# Side-chain changes in a nanobody against UPF0250 protein E2O56_02265

The target was E2O56_02265, a UPF0250 protein from Pseudomonadota, possibly represented here by a single domain. The site was a largely hydrophobic strand surface bordered by lysine-rich loops. Every structure and every verdict on binding below came from computational prediction, not from measurement.

Target sequence: MSKQESVFEFPCEFPIKVVGKAAPSFQTTIMDIVRRHVPDLTEDSVRSTGSKKGKFVSLTITIVATGREQLDSIYRDLSSCDSVLMAL

Starting nanobody (VHH): QVQLVESGGGLVQAGGSLRLSCAASERTDDFVFMGWFRQAPGKEREFVAAIFIDFGTTDYADSVKGRFTISRDNNKNTISLQMNSLKPEDTAVYYCAAVSEDRRHRPGKPGYHWGQGTQVTVSS

In silico complex, binder last:
């Protein structure tokens, strides 16, 4: 499930929201995936929030999306990642 | 086995309101996410609204912000979507969706659940 199903005009600022189980490597893993398609991605682009019970973490990664194919590739890779519960 | 059942769809005139409900076979606090997607004829399914249960946050598609409100009933297995100021372009089949952890076969992996959909038709 993802928000990329909506129509966008490119380039645009696009917030990618990724939720997974809290783990020390989660953010690094997700950032590495997104960086495959956004090579200038920096740590300043990510915001992290823990869930109230501490079991989950949510990352919001804001990119400048350049096309629908780029977004499709990012979400496909995130959906294939074992650590990802949800990507919107 | 999780089942999601939508209700509350129907025909309404533009400017009107509808409230959709989604009943889950498990308590809503067992889900990471619950939300609504919609699909109009000839279009791809699109995100409408979400509630992130354990985070206590909500999110909305830009096209419905300010008009639609997602909520949950804390003592029930139900989420709702209040749809105000409806427009003909809101006409679609609305699907409830949920994501849970798979605790038995693939721990840490998501379980994805979809309802069968409820039709919303907004006449001009």
């Amino acid at each position: 499930m993802s928000k990329q199903e909506s129509v966008f005009e490119f380039p645009c600022e696009f917030p990618i929201k990724v939720v997974g189980k809290a783990a020390p490597s989660f953010q690094t893993t997700i950032m590495d995936i997104v960086r495959r398609h956004v090579p200038d991605l920096t740590e300043d682009s990510v915001r992290s929030t823990g869930s109230k019970k501490g079991k989950f973490v949510s990352l919001t990664i804001t990119i400048v999306a350049t096309g629908r194919e780029q977004l499709d590739s990012i979400y496909r890779d995130l959906s294939s990642c074992d650590s990802v519960l949800m990507a919107l | 086995q999780v089942q999601l059942v939508e209700s509350g769809g129907g025909l309404v005139q533009a400017g009107g309101s509808l409230r959709l409900s989604c009943a889950a076979s498990e308590r809503t606090d067992d889900f990471v996410f619950m939300g609504w997607f919609r699909q109009a004829p000839g279009k791809e399914r699109e995100f409408v609204a979400a509630i992130f249960i354990d985070f206590g946050t909500t999110d909305y598609a830009d096209s419905v912000k300010g008009r639609f409100t997602i909520s949950r009933d804390n003592n029930k297995n139900t989420i709702s979507l209040q749809m105000n100021s409806l427009k003909p372009e809101d006409t679609a089949v609305y699907y409830c969706a949920a994501v849970s952890e798979d605790r038995r076969h693939r721990p840490g992996k998501p379980g994805y659940h979809w309802g069968q959909g409820t039709q919303v038709t907004v006449s001009s």

Residues were numbered sequentially along each chain, without an antibody scheme. Each round changed the incumbent, the best design so far, and was judged against it.

## Round 1: F55→D

Binder F55, in CDR2, lay across target V19, T49, G50, S51, F56, V57 and S58. Replacing it with aspartate was predicted to impair binding. The nanobody docked differently, with D55 touching target S51 and K52 and hydrogen-bonding to the K52 backbone. A short, charged side chain probably could not replace the ring's broad nonpolar surface.

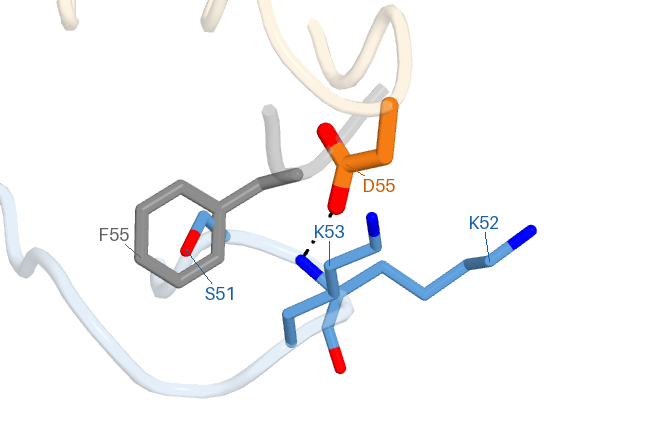
F55→D near target S51, K52 and K53, with the old binder laid onto the new pose (old side chain gray, new orange, target blue). Here and below, any dashes link polar atoms that lie close in one sampled model; the description keeps to bonds found in a majority of the models.

## Round 2: F55→Y

Tyrosine added a hydroxyl to the binder ring covering target V19 and the T49 to S58 region. This was expected to hurt. No reliable binding arrangement emerged, perhaps because the ring's tip had little room for a polar group.

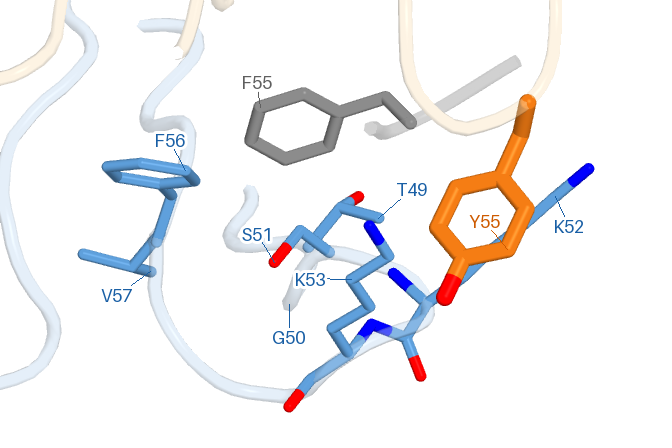
F55→Y laid onto the earlier pose, with target T49 to K53, F56 and V57.

## Round 3: F55→T

Threonine, small and branched, took over from the same ring beside target V19 and F56. The change was predicted to be damaging. T55 reached only target S51, and the nanobody moved. Binder F52 lost target K17, V19 and L88, which binder F47, F33 and F37 respectively picked up. The F55 ring seemed to hold CDR2 in place.

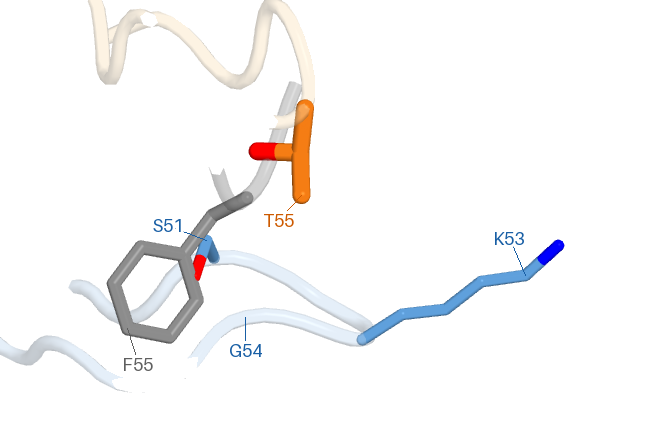
F55→T with target S51, K53 and G54, the old binder laid onto the new pose.

## Round 4: F55→L/G108→K

Leucine replaced binder F55 at its strand patch, and lysine replaced CDR3's G108, which grazed target K21, D82 and L85. Together they were predicted to impair binding severely. The complex could not be modelled with confidence. Losing the flat ring or crowding the glycine's position could each have contributed.

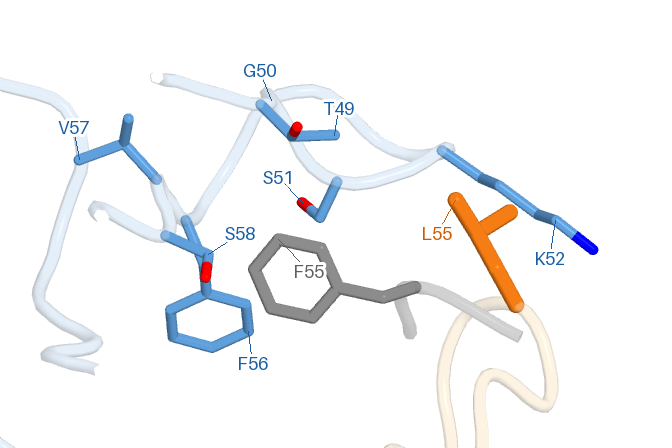
F55→L laid onto the earlier pose, with target V19, T49 to K52 and F56 to S58.

## Round 5: D59→I

Binder D59, in CDR2, only brushed target K3. Isoleucine here was expected to hurt. The variant had no dependable placement, which so marginal a contact did not readily explain.

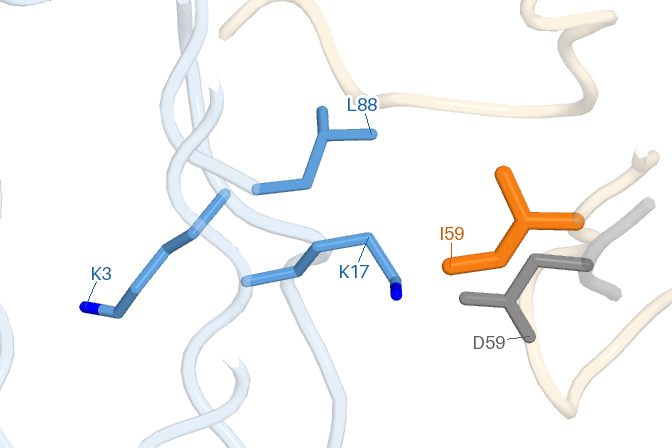
D59→I with target K3, K17 and L88.

## Round 6: D59→Y

The same aspartate, at the edge of target K3, became tyrosine. The prediction was that this would impair binding. Y59 met target K17, but the nanobody moved: binder F52 exchanged K17 for M86, binder V99 lost M86, and binder K109 lost its salt bridge to D82. Both substitutions at 59 removed a negative charge that may have suited the nearby target lysines.

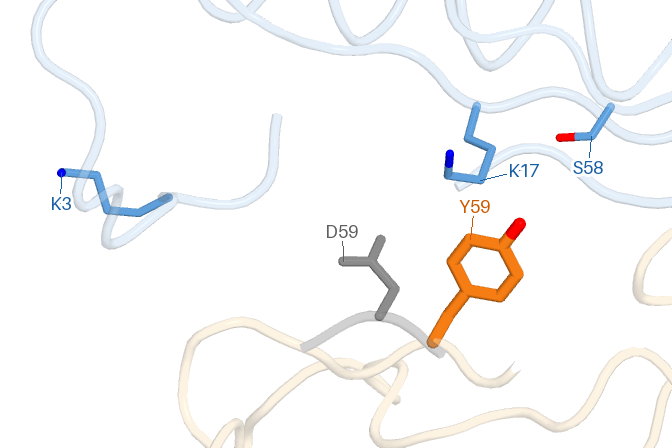
D59→Y with target K3, K17 and S58.

## Round 7: G56→D/K109→G

Binder G56, in CDR2, skimmed target K52, while binder K109, in CDR3, formed a salt bridge with target D82. Changing them to aspartate and glycine was predicted to improve binding, and this design became the incumbent.

D56 formed a salt bridge with target K52, whereas G109 made no lasting contact. Binder F52 gained target M86, binder E101 switched its salt bridge from target K21 to K55, and binder Y112 lost its hydrogen bond to the target L85 backbone. An acid beside the lysine-rich loop plausibly helped, as might a more flexible CDR3, but neither change was tested alone.

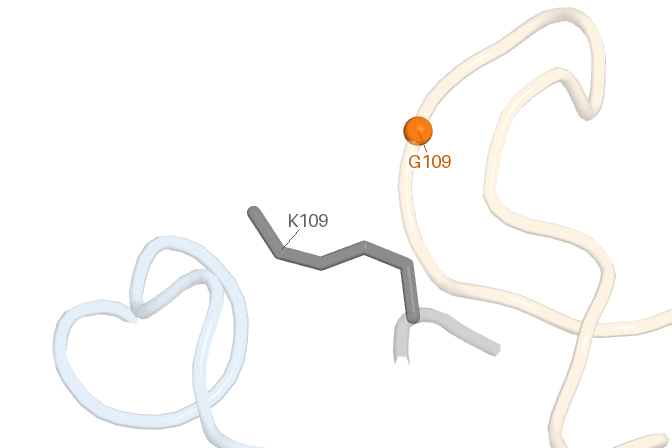
K109→G with the old binder laid onto the new pose and no target residue close enough to draw.

## Round 8: F52→L/E101→L

Binder F52, in CDR2, rested against target K17, V19, M86 and L88. Binder E101, in CDR3, paired with target K55 and touched F56. Leucine at both positions was predicted to be highly damaging. No convincing complex formed in the model. An aromatic surface and a charge pair were removed together, so their shares remained unclear.

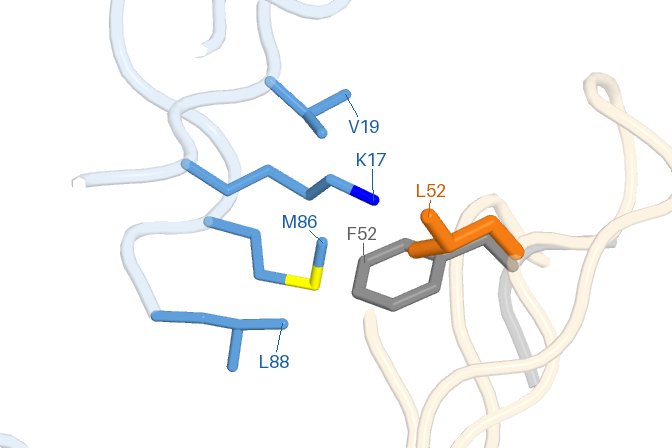
F52→L with target K17, V19, M86 and L88.

## Round 9: R104→P/Y112→W

In CDR3, binder R104 had no persistent target contact, and Y112 lay against target M86. Proline and tryptophan in their places were expected to hurt. P104 stayed off the target, W112 kept M86, and binder V32 gained target L85. These contacts did not explain the setback, although proline may have constrained the loop.

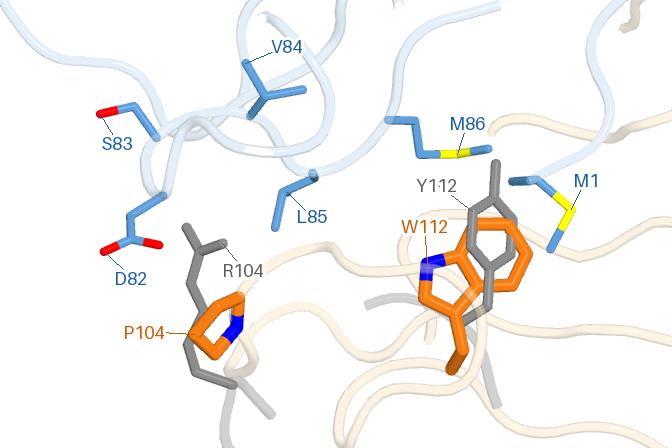
Y112→W and R104→P with target M1 and D82 to M86.

## Round 10: F55→W/V99→L

This round enlarged binder F55, over target V19 and the neighboring strands, and CDR3's V99, against target L85. The pair was predicted to impair binding greatly. The nanobody's position became uncertain. Extra bulk at either site could have spoiled a close fit.

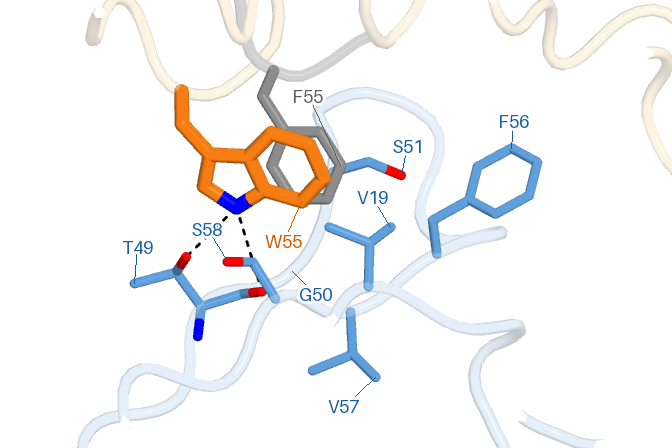
F55→W with target V19, T49 to S51 and F56 to S58.

## Round 11: V32→F

Binder V32, in CDR1, touched target F56. Phenylalanine was predicted to be damaging there. F32 additionally reached target V19, L85 and M86, but the nanobody shifted and binder D54 lost its packing against target K53. The ring may have won its contacts at the expense of CDR2's fit.

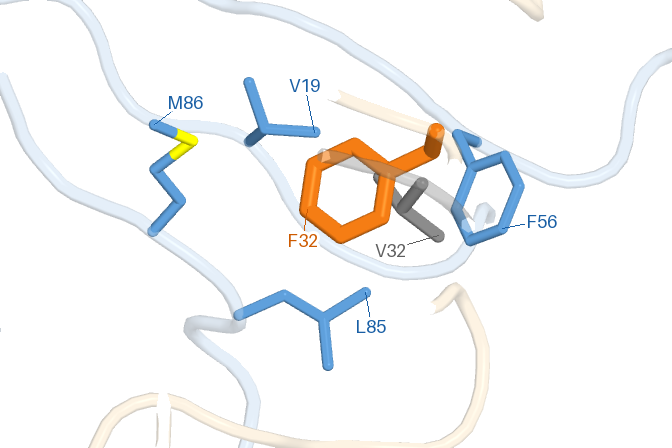
V32→F with target V19, F56, L85 and M86.

## Round 12: F52→W/D59→N

Tryptophan replaced binder F52, against target K17, V19, M86 and L88, and asparagine replaced binder D59, which now had no stable contact. The combination was expected to hurt badly. W52 kept the same partners and N59 grazed target K17, but the binding orientation moved. Added bulk and lost charge were both possible causes.

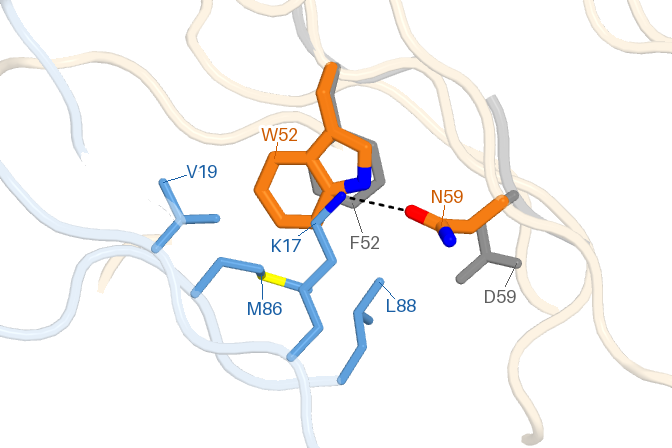
F52→W and D59→N with target K17, V19, M86 and L88.

## Round 13: E101→F

Binder E101, salt-bridged to target K55 and touching F56, became phenylalanine. This single change was predicted to impair binding sharply. No trustworthy arrangement remained. As with leucine in round 8, a hydrophobic residue had displaced the acid, suggesting that charge pairing mattered more here than nonpolar surface.

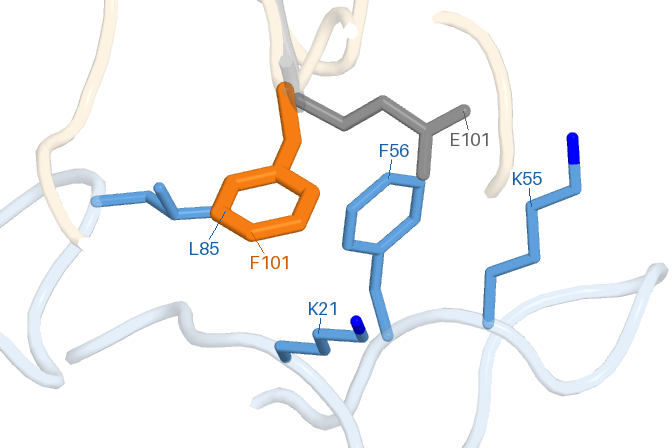
E101→F with target K21, K55, F56 and L85.

## Round 14: D54→T/D102→G

Binder D54, in CDR2, hydrogen-bonded to target S51 and the backbones of K52 and K53, and touched F56. CDR3's D102 made no regular contact. Threonine and glycine, respectively, were predicted to be severely damaging. The model gave no settled complex. Disruption of D54's hydrogen bonds seemed the likelier cause, though an effect of glycine on CDR3 could not be excluded.

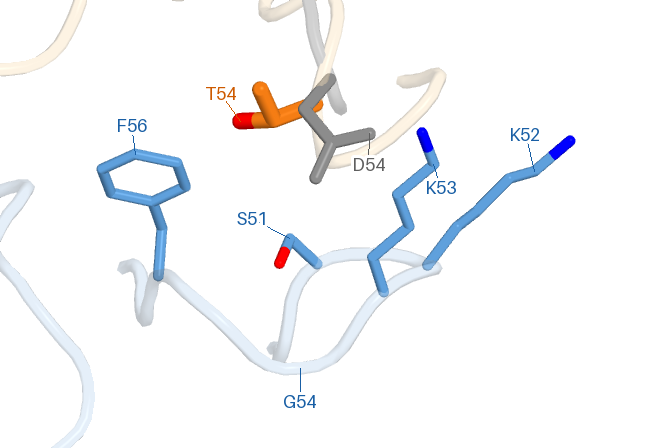
D54→T with target S51 to G54 and F56.

## Round 15: P110→F

Binder P110, in CDR3, touched target S79 in the incumbent. Phenylalanine was predicted to be advantageous, and the change was carried forward. F110 contacted target L78, S79, V84, M86 and A87, while binder G111 gained a backbone-to-backbone hydrogen bond with target L85. The ring probably filled a hydrophobic recess between helix and strand, and removing proline may have let the backbone settle alongside that strand.

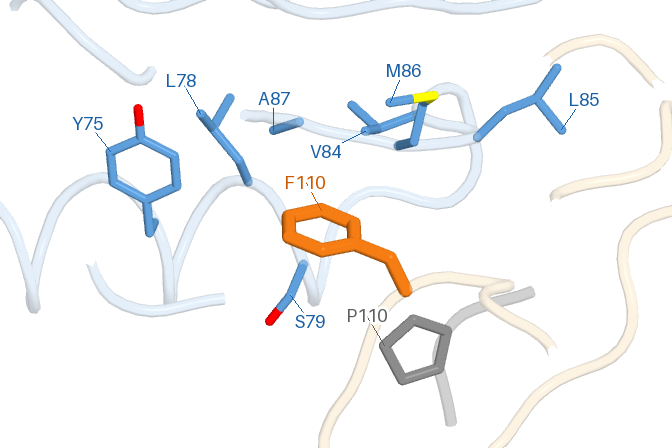
P110→F with target Y75, L78, S79 and V84 to A87.

## Round 16: F52→W

Binder F52, now against target K17, V19 and M86, was changed to tryptophan on its own. This was expected to hurt. W52 added target L88, binder D59 formed a salt bridge with target K17, and binder F110 reached target L85. However, the binder lost G111's hydrogen bond, F37's contact with target L88 and E44's salt bridge to target R68. The larger ring apparently unsettled other parts of the interface.

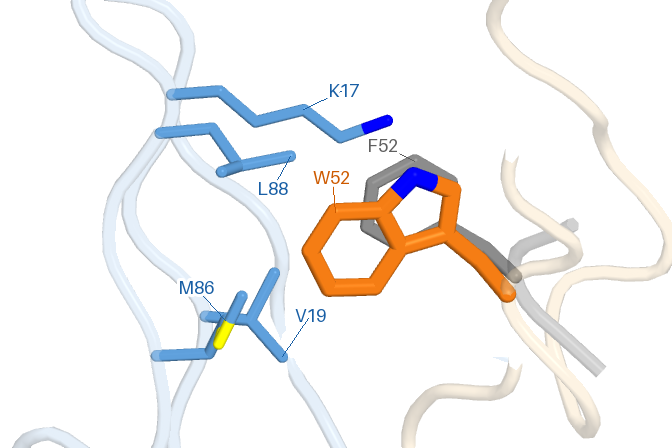
F52→W with target K17, V19, M86 and L88.

## Round 17: F52→V

Valine shortened the binder side chain spanning target K17, V19 and M86. Binding was predicted to be greatly impaired. The variant could not be placed reliably. Taken with the leucine and tryptophan variants, this suggested that the site fitted phenylalanine's size and shape.

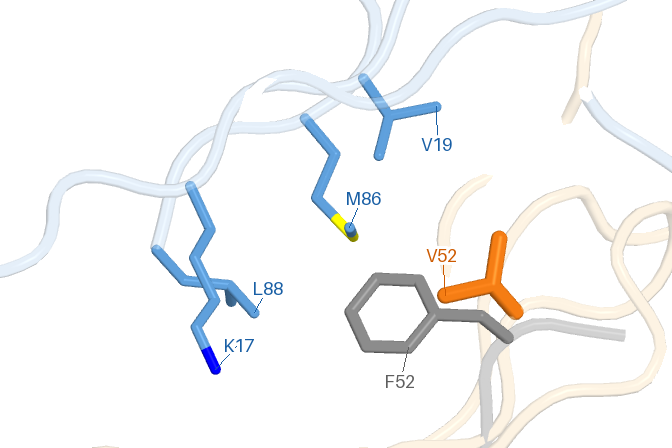
F52→V with target K17, V19, M86 and L88.

## The resulting design

The best design came from round 15 and carried G56→D/K109→G/P110→F. Its predicted binding was far better than the starting nanobody's, with moderate confidence in the modelled interface.

Final sequence: QVQLVESGGGLVQAGGSLRLSCAASERTDDFVFMGWFRQAPGKEREFVAAIFIDFDTTDYADSVKGRFTISRDNNKNTISLQMNSLKPEDTAVYYCAAVSEDRRHRPGGFGYHWGQGTQVTVSS

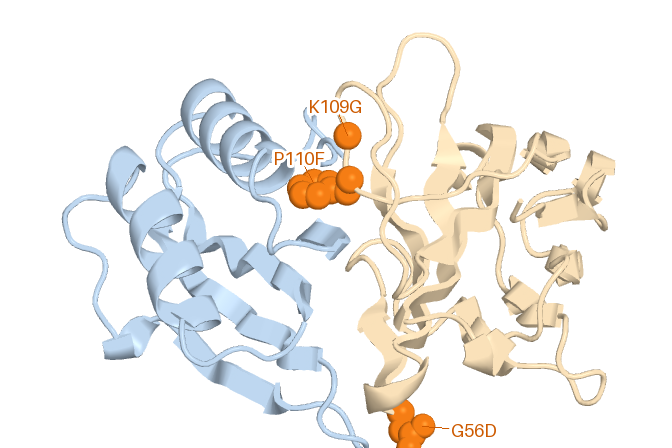
The final complex, target pale blue and binder pale orange, with side chains that differ from the start as orange spheres.

## What this target wants from a binder

The predictions favored phenylalanine at three binder positions: 52 against target K17, V19 and M86; 55 across target V19, T49 to S51 and F56 to S58; and 110 between target L78 and A87. Around the target's lysine-rich loop they favored acids: binder D54 hydrogen-bonding to S51, D56 beside K52 and E101 pairing with K55. The evidence for D54 and D56 came only from paired changes.

The predictions argued against resizing the rings at binder 52 and 55, adding a hydroxyl at 55, putting a ring at 32, or replacing the acids at 59 and 101 with hydrophobic residues. Extra contacts were expected to help when they complemented the existing fit, and to hurt when they displaced it.